Designing a minibinder for ATP synthase subunit delta

A serine at the end of a helix stands out on the surface of bacterial ATP synthase subunit delta: it is small and polar, with a patch of leucines on one side and a charged loop on the other. This site is the target of a 75-residue minibinder. All structures and effects on binding described here are inferred by computation, not measured.

The target sequence is: MNYNRVAFRYAKALLLSCDNDEKLKTVFNDMMFVKKTFEESQELKIFIDSKVIKDSDKLATLNNIFDNLDNLSKNMVKLLMKNRRIDLFDDVSNSFTIIYNKHVGNQEVILKTASAVSSSKMEEIENKVKALTSKNVNLTNVVDQEIVGGFVLRVGDLQYNASFKNQLKKLEQEFLNISIQ

The starting binder is: SLVERLVDLIEETGDADAAFEAVKDEIPDTNEFLAEAIKELRRRGMGDYIFYIAAAFIEYDPENIDVDEIRKLAQ

Predicted structure:
Amino acid sequence: MNYNRVAFRYAKALLLSCDNDEKLKTVFNDMMFVKKTFEESQELKIFIDSKVIKDSDKLATLNNIFDNLDNLSKNMVKLLMKNRRIDLFDDVSNSFTIIYNKHVGNQEVILKTASAVSSSKMEEIENKVKALTSKNVNLTNVVDQEIVGGFVLRVGDLQYNASFKNQLKKLEQEFLNISIQ
Amino acid sequence: SLVERLVDLIEETGDADAAFEAVKDEIPDTNEFLAEAIKELRRRGMGDYIFYIAAAFIEYDPENIDVDEIRKLAQ
């Protein structure tokens, strides 16, 4: 069995269970705390991995250490115990941080223009793309003197639906109109 | 609807795994179905079951599950 694949499945289920961004951030903070706790305590990792310690004793100890977790995070611990997969708890916390960071991560955006764009226009474009993506935006201006008229926005490796692509095209037209004026 | 049958079974039994096993072979589009199940669980105040049913779906059909799409559909 590939434990990393199983841990990602629990982490994905946990992400789906977060009703809103506030809950998502709360659970992320819980998983960061779990991750740090295991990093700082090899004794806890040995305890959880032990084949001779009863599951009830493991659960009691985990509930004591992690008493302040959100109820959703605690439900994940209970499911791991029920499925005899509590040894995955550290792996699930790591997997959740990975998928959370991809979910809310920075969006690379490249603005290609014939000439350098002012700092104020760069900030304006960055803020509009940030509003469209709900992500932090890393906007880079690449000057390509062979571009004839206008500019090109490239949104990194993000696969968005057709509605997002239409909104990007509207933004490009707005910037072009400002440049013509 | 099949979504309502799933959620009815969860409510009656308190067992999301058993409820999923009862309907799993009839599910047509996993992403859309799971999104609808999440919405129905929320509507009934049964949000505590979302994690358990999501875990069952992801284990059953891991290659077709798109978490970002399901979150969007379930809003």

That serine is the target's Ser17. The binder's fourth helix lies against it and the nearby Ala13, Leu16 and Leu79, with the third and fifth helices adding contacts alongside. Each candidate is made from, and compared with, the best design so far, called the working design.

Pro62→Leu, in the loop after the binder's fourth helix, is inferior by the score. Proline rests against the target's Arg9, while leucine finds no lasting partner. The compact, rigid ring may hold the loop in a shape that meets the arginine.

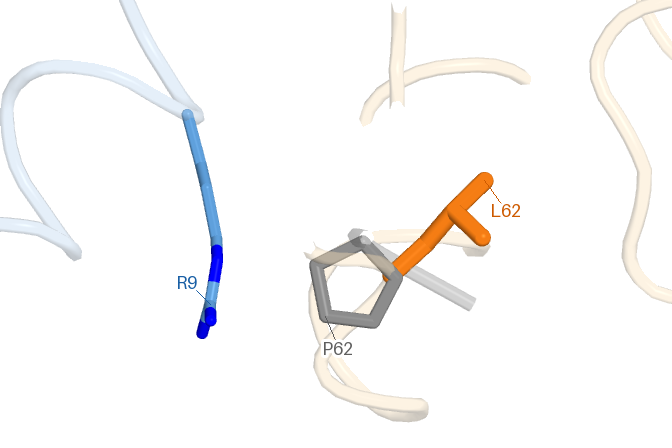
Pro62→Leu beside target Arg9, with the old side chain gray, the new one orange and the target blue. Each close-up shows one of several predicted models, with close polar atoms joined by dashes; the text goes by what most predictions agree on, which may be fewer bonds.

Ile38→Met, in the third helix, is also inferior. Isoleucine only grazes the target's Leu16; methionine loses that touch, and the binder sits differently. So small a contact hardly explains the result.

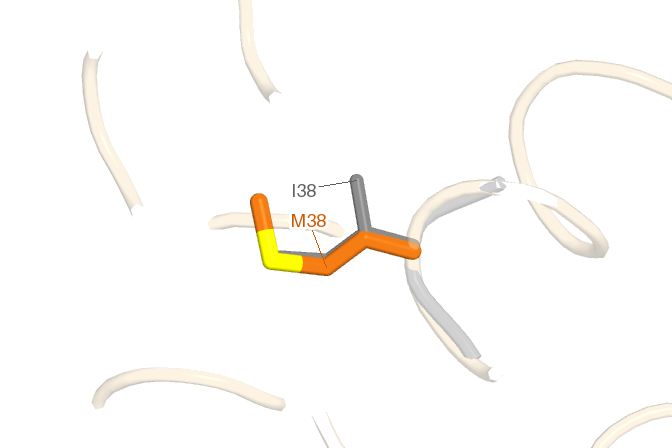
Ile38→Met, with the old binder overlaid on the new pose.

Tyr52→Val, in the fourth helix, is far inferior by the score. Tyrosine leans on the target's Leu79, and with valine the binder cannot be placed reliably. Valine probably lacks the reach to cover that leucine, and it is a poor helix former.

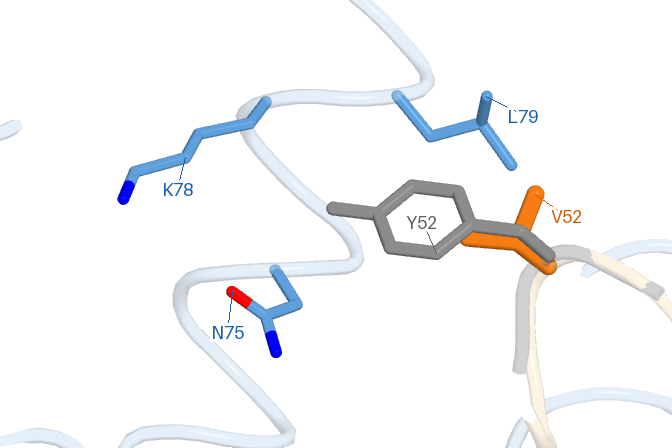
Tyr52→Val on the earlier pose, near target Asn75, Lys78 and Leu79.

Asp68→Ser, in the fifth helix, comes out about level and is not kept. A hydrogen bond to the target's His103 disappears and the pose shifts, suggesting that this bond is dispensable.

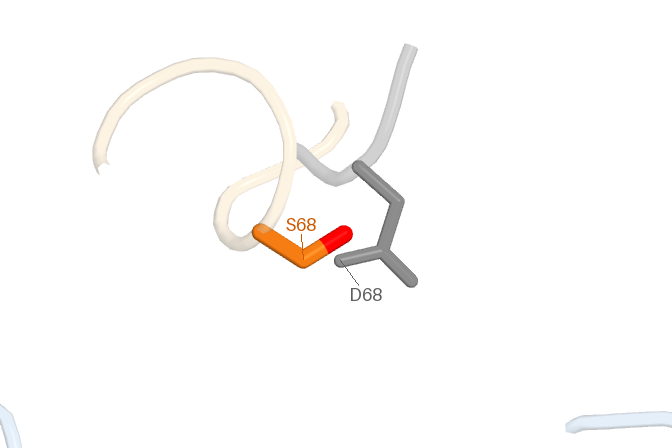
Asp68→Ser, with the old binder overlaid on the new pose.

Phe51→Met, in the fourth helix, is far superior by the score. Phenylalanine sits among the target's Ala13, Leu14, Asn75, Met76 and Leu79. Methionine trades the first two for Ser17 and Leu72 and retains a backbone hydrogen bond to Ser17. Elsewhere, binder Tyr52 meets target Lys82, and binder Glu63 forms a salt bridge with target Arg5. A flexible chain may fit this mostly hydrophobic pocket better than a rigid ring. This candidate becomes the working design.

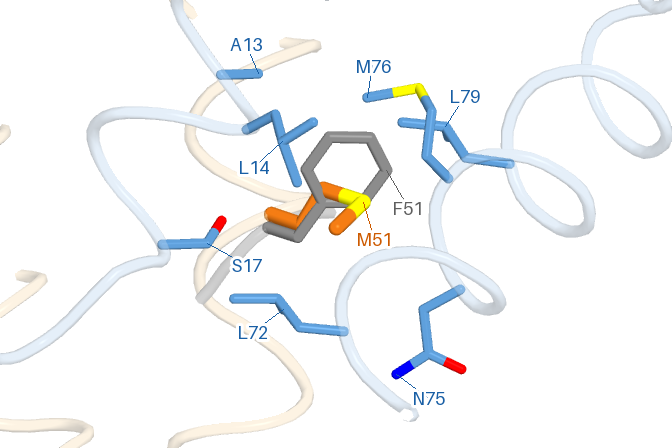
Phe51→Met among target Ala13, Leu14, Ser17, Leu72, Met76 and Leu79.

Asp17→Gln, in the binder's second helix, leaves the score much the same and is set aside. The neutral amide gives up a salt bridge to target Lys82, and binder Glu63 parts from target Arg5. Such pairs may contribute little where water competes for the charges.

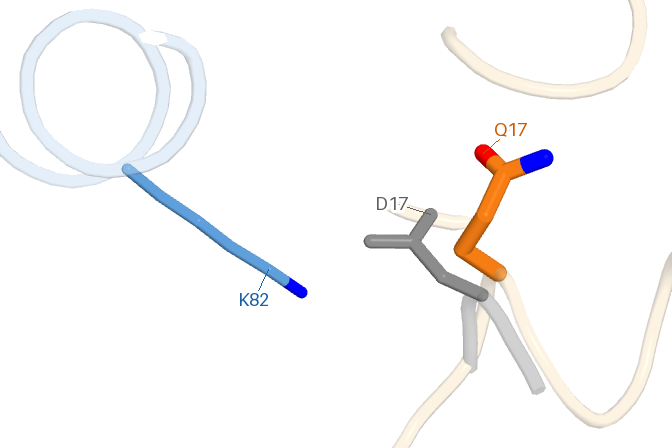
Asp17→Gln beside target Lys82.

Arg42→Tyr, in the third helix, proves far inferior. Arginine lies against Asp19 in the target's loop, whereas the tyrosine candidate has no dependable placement. A long, positive side chain plausibly suits this acidic spot better than a neutral ring.

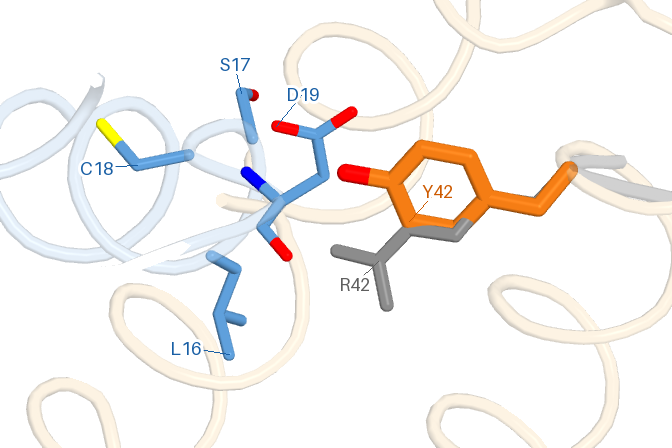
Arg42→Tyr on the earlier pose, near target Leu16 through Asp19.

With Met51→Thr, the candidate is inferior by the score. Threonine touches target Ala13 and hydrogen-bonds to Ser17, but leaves Leu72, Asn75, Met76 and Leu79 behind. It seems too short and polar for the pocket, and a new salt bridge from binder Asp15 to target Lys82 does not make up the difference.

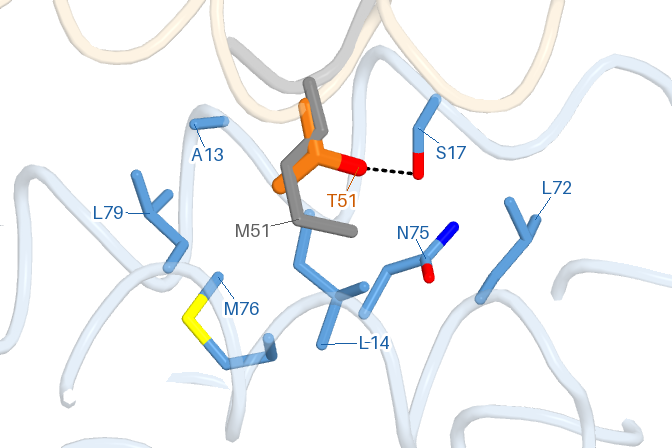
Met51→Thr among target Ala13, Ser17, Leu72, Met76 and Leu79.

Arg42→Glu + Ile50→Arg + Glu63→Leu is far inferior. The original residues meet the target's Asp19, Ser17 and Arg5 respectively, and the altered binder has no trustworthy pose. Putting a negative charge beside Asp19 could cause repulsion, but the three effects cannot be separated.

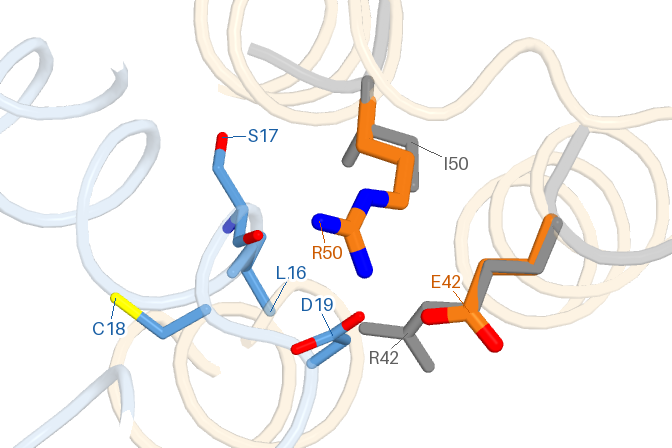
Arg42→Glu + Ile50→Arg on the earlier pose, near target Leu16 through Asp19.

Glu59→Tyr, in the fourth helix, roughly ties with the working design, which stays. Glutamate only brushes the target's Tyr10 and Arg85, and tyrosine only brushes Arg9. The bridge from binder Glu63 to target Arg5 again goes without evident cost.

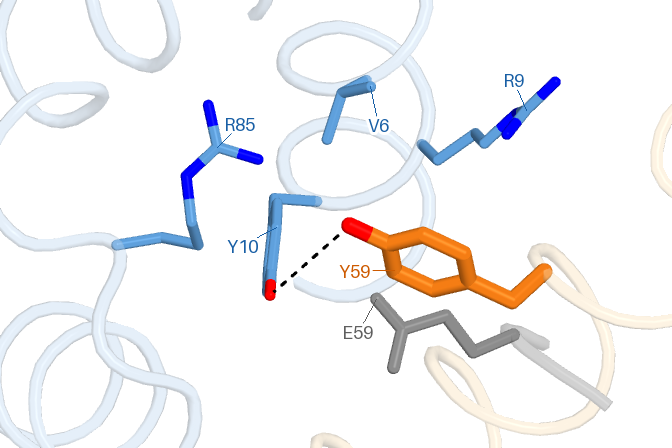
Glu59→Tyr near target Val6, Arg9, Tyr10 and Arg85.

Met51→Ile is superior by the score and is carried forward. Isoleucine gives up the target's Ser17 and Leu72, recovers Ala13 and Leu14, and keeps Asn75, Met76 and Leu79. Binder Asp48 now hydrogen-bonds to target Asn75, and binder Ala55 reaches target Leu79. Isoleucine packs against the same residues as the original phenylalanine, so its advantage may be a smaller size that lets its neighbors settle closer.

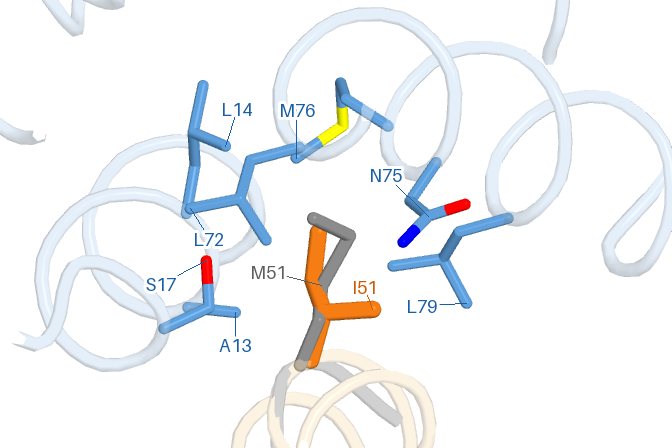
Met51→Ile among target Ala13, Leu14, Asn75, Met76 and Leu79.

Glu59→Asp makes little difference and is not retained. Glutamate has no stable partner in this working design, and the shorter aspartate merely skims target Arg9, so little changes at the interface.

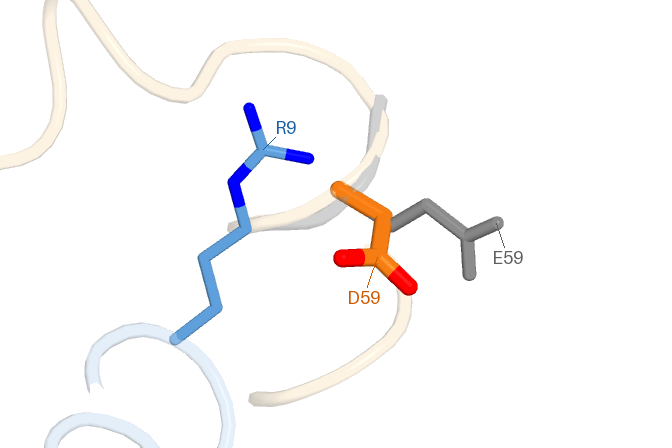
Glu59→Asp beside target Arg9.

Pro62→Trp is inferior by the score. Tryptophan preserves the contact with target Arg9 and adds Arg5, so contacts alone do not explain the decline. As with leucine here, the cost may lie in losing proline's constraint on the loop.

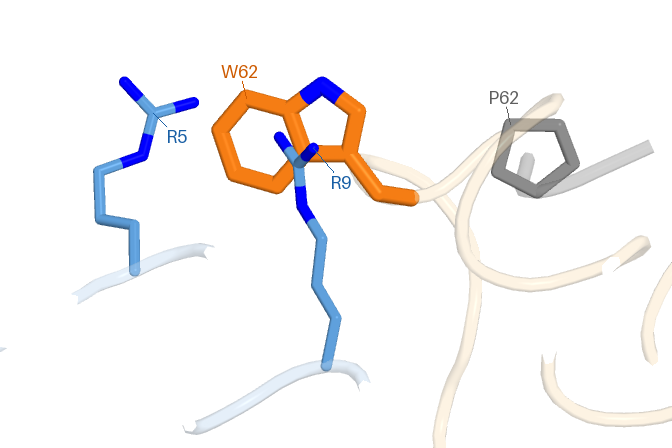
Pro62→Trp beside target Arg5 and Arg9.

Arg42→Tyr, now alongside Ile51, is again far inferior. Tyrosine loses the target's Asp19 and finds no replacement. Farther off, target Arg9 leaves binder Pro62 for a salt bridge with binder Glu59. The same outcome in two backgrounds strengthens the case for arginine at position 42.

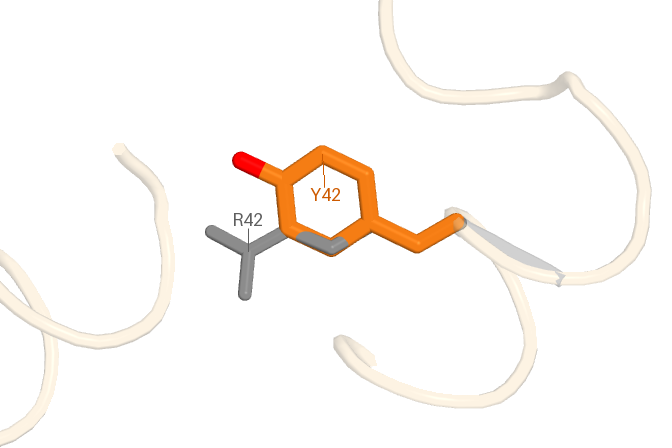
Arg42→Tyr, with the old binder overlaid on the new pose.

Asp17→Gln, repeated on this working design, is about even and is not adopted. Once more the salt bridge to target Lys82 vanishes with little predicted effect on binding.

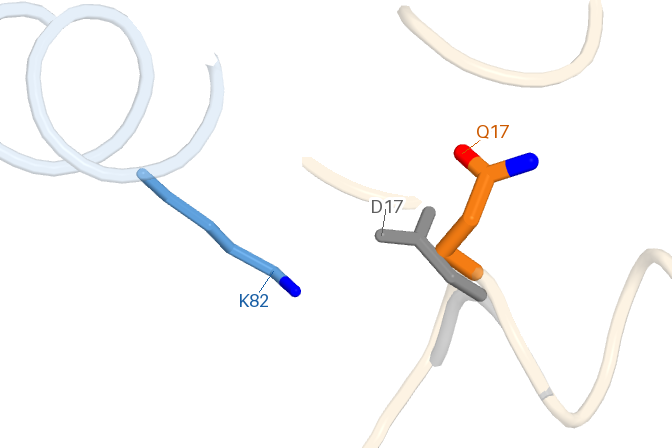
Asp17→Gln next to target Lys82.

Leu34→Ile + Ile50→His + Ile58→Val is far inferior by the score. Position 34 loses a faint touch on target Leu16, while histidine stays on Ser17 and adds a hydrogen bond to Asp19. Valine holds target Arg9 but no longer reaches Lys12 or Ala13. Binder Arg42 also loses Asp19, and binder Ile51 loses Ala13 while gaining Leu72 and a backbone hydrogen bond to Ser17. Thinner packing around Ala13 could be responsible, though no single substitution can be blamed.

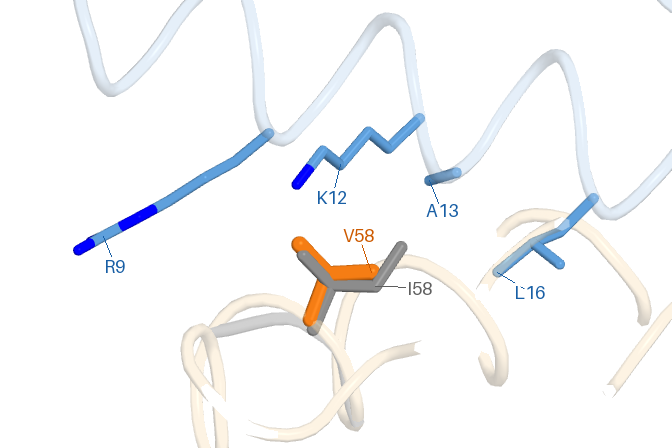
Ile58→Val near target Arg9, Lys12, Ala13 and Leu16, with the old binder overlaid on the new pose.

Leu41→Met, in the third helix, scores about the same, so leucine stays. Neither side chain engages the target consistently, and a new hydrogen bond from binder Arg42 to the backbone of target Leu16 brings no clear benefit.

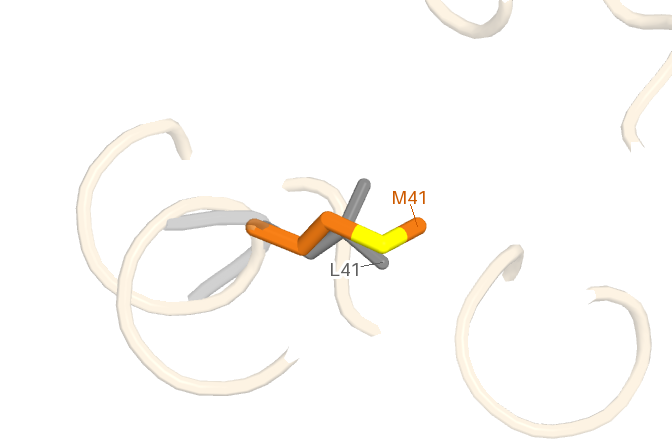
Leu41→Met, with the old binder overlaid on the new pose.

Ile51→Met + Ala55→Leu + Lys72→Arg is superior by the score and becomes the working design. Methionine regains the target's Ser17 and Leu72 while releasing Leu14. Leucine at 55 keeps alanine's contact with target Leu79 and extends to Arg9 and Tyr10. Binder position 72 has no steady partner before or after. Its neighbor Arg71 exchanges a hydrogen bond to the backbone of target Leu15 for one to Asn20 and engages His103, while binder Asp48 loses target Asn75. The broader hydrophobic reach of Leu55 is an appealing explanation, but it is never tested alone.

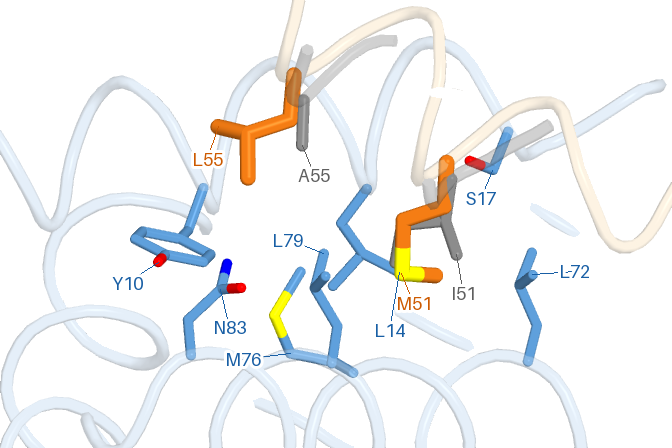
Ile51→Met + Ala55→Leu among target Tyr10, Leu14, Ser17, Leu72, Met76 and Leu79.

That candidate is the best overall, far superior to the start by the score and with a confidently predicted interface. It carries Phe51→Met + Ala55→Leu + Lys72→Arg.

Its sequence is: SLVERLVDLIEETGDADAAFEAVKDEIPDTNEFLAEAIKELRRRGMGDYIMYIALAFIEYDPENIDVDEIRRLAQ

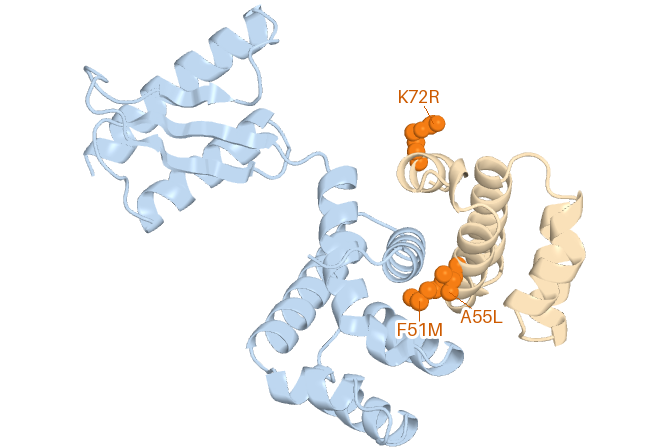
The final complex, with the target pale blue, the binder pale orange and side chains that differ from the start as orange spheres.

The predictions favor a binder that lays a hydrophobic helix face across the target's Ala13, Ser17 and Leu79. Binder position 51 does best with a medium-sized nonpolar chain, methionine or isoleucine, in preference to phenylalanine or threonine. Tyr52 supplies a large ring over target Leu79. Ile50, Ala54, Leu55 and Ile58 complete that face, and the binder's Val67 and Ile70 cover target Leu16, although none of these six is tested individually.

At the edges, the predictions favor arginine at binder position 42 beside target Asp19 and proline at 62 against target Arg9. The binder's acidic residues at 17, 59 and 68 tolerate the replacements tried. The changes to avoid are shrinking Tyr52 to valine, putting a short polar residue at 51, swapping Arg42 for tyrosine, and replacing Pro62 with a bulkier side chain.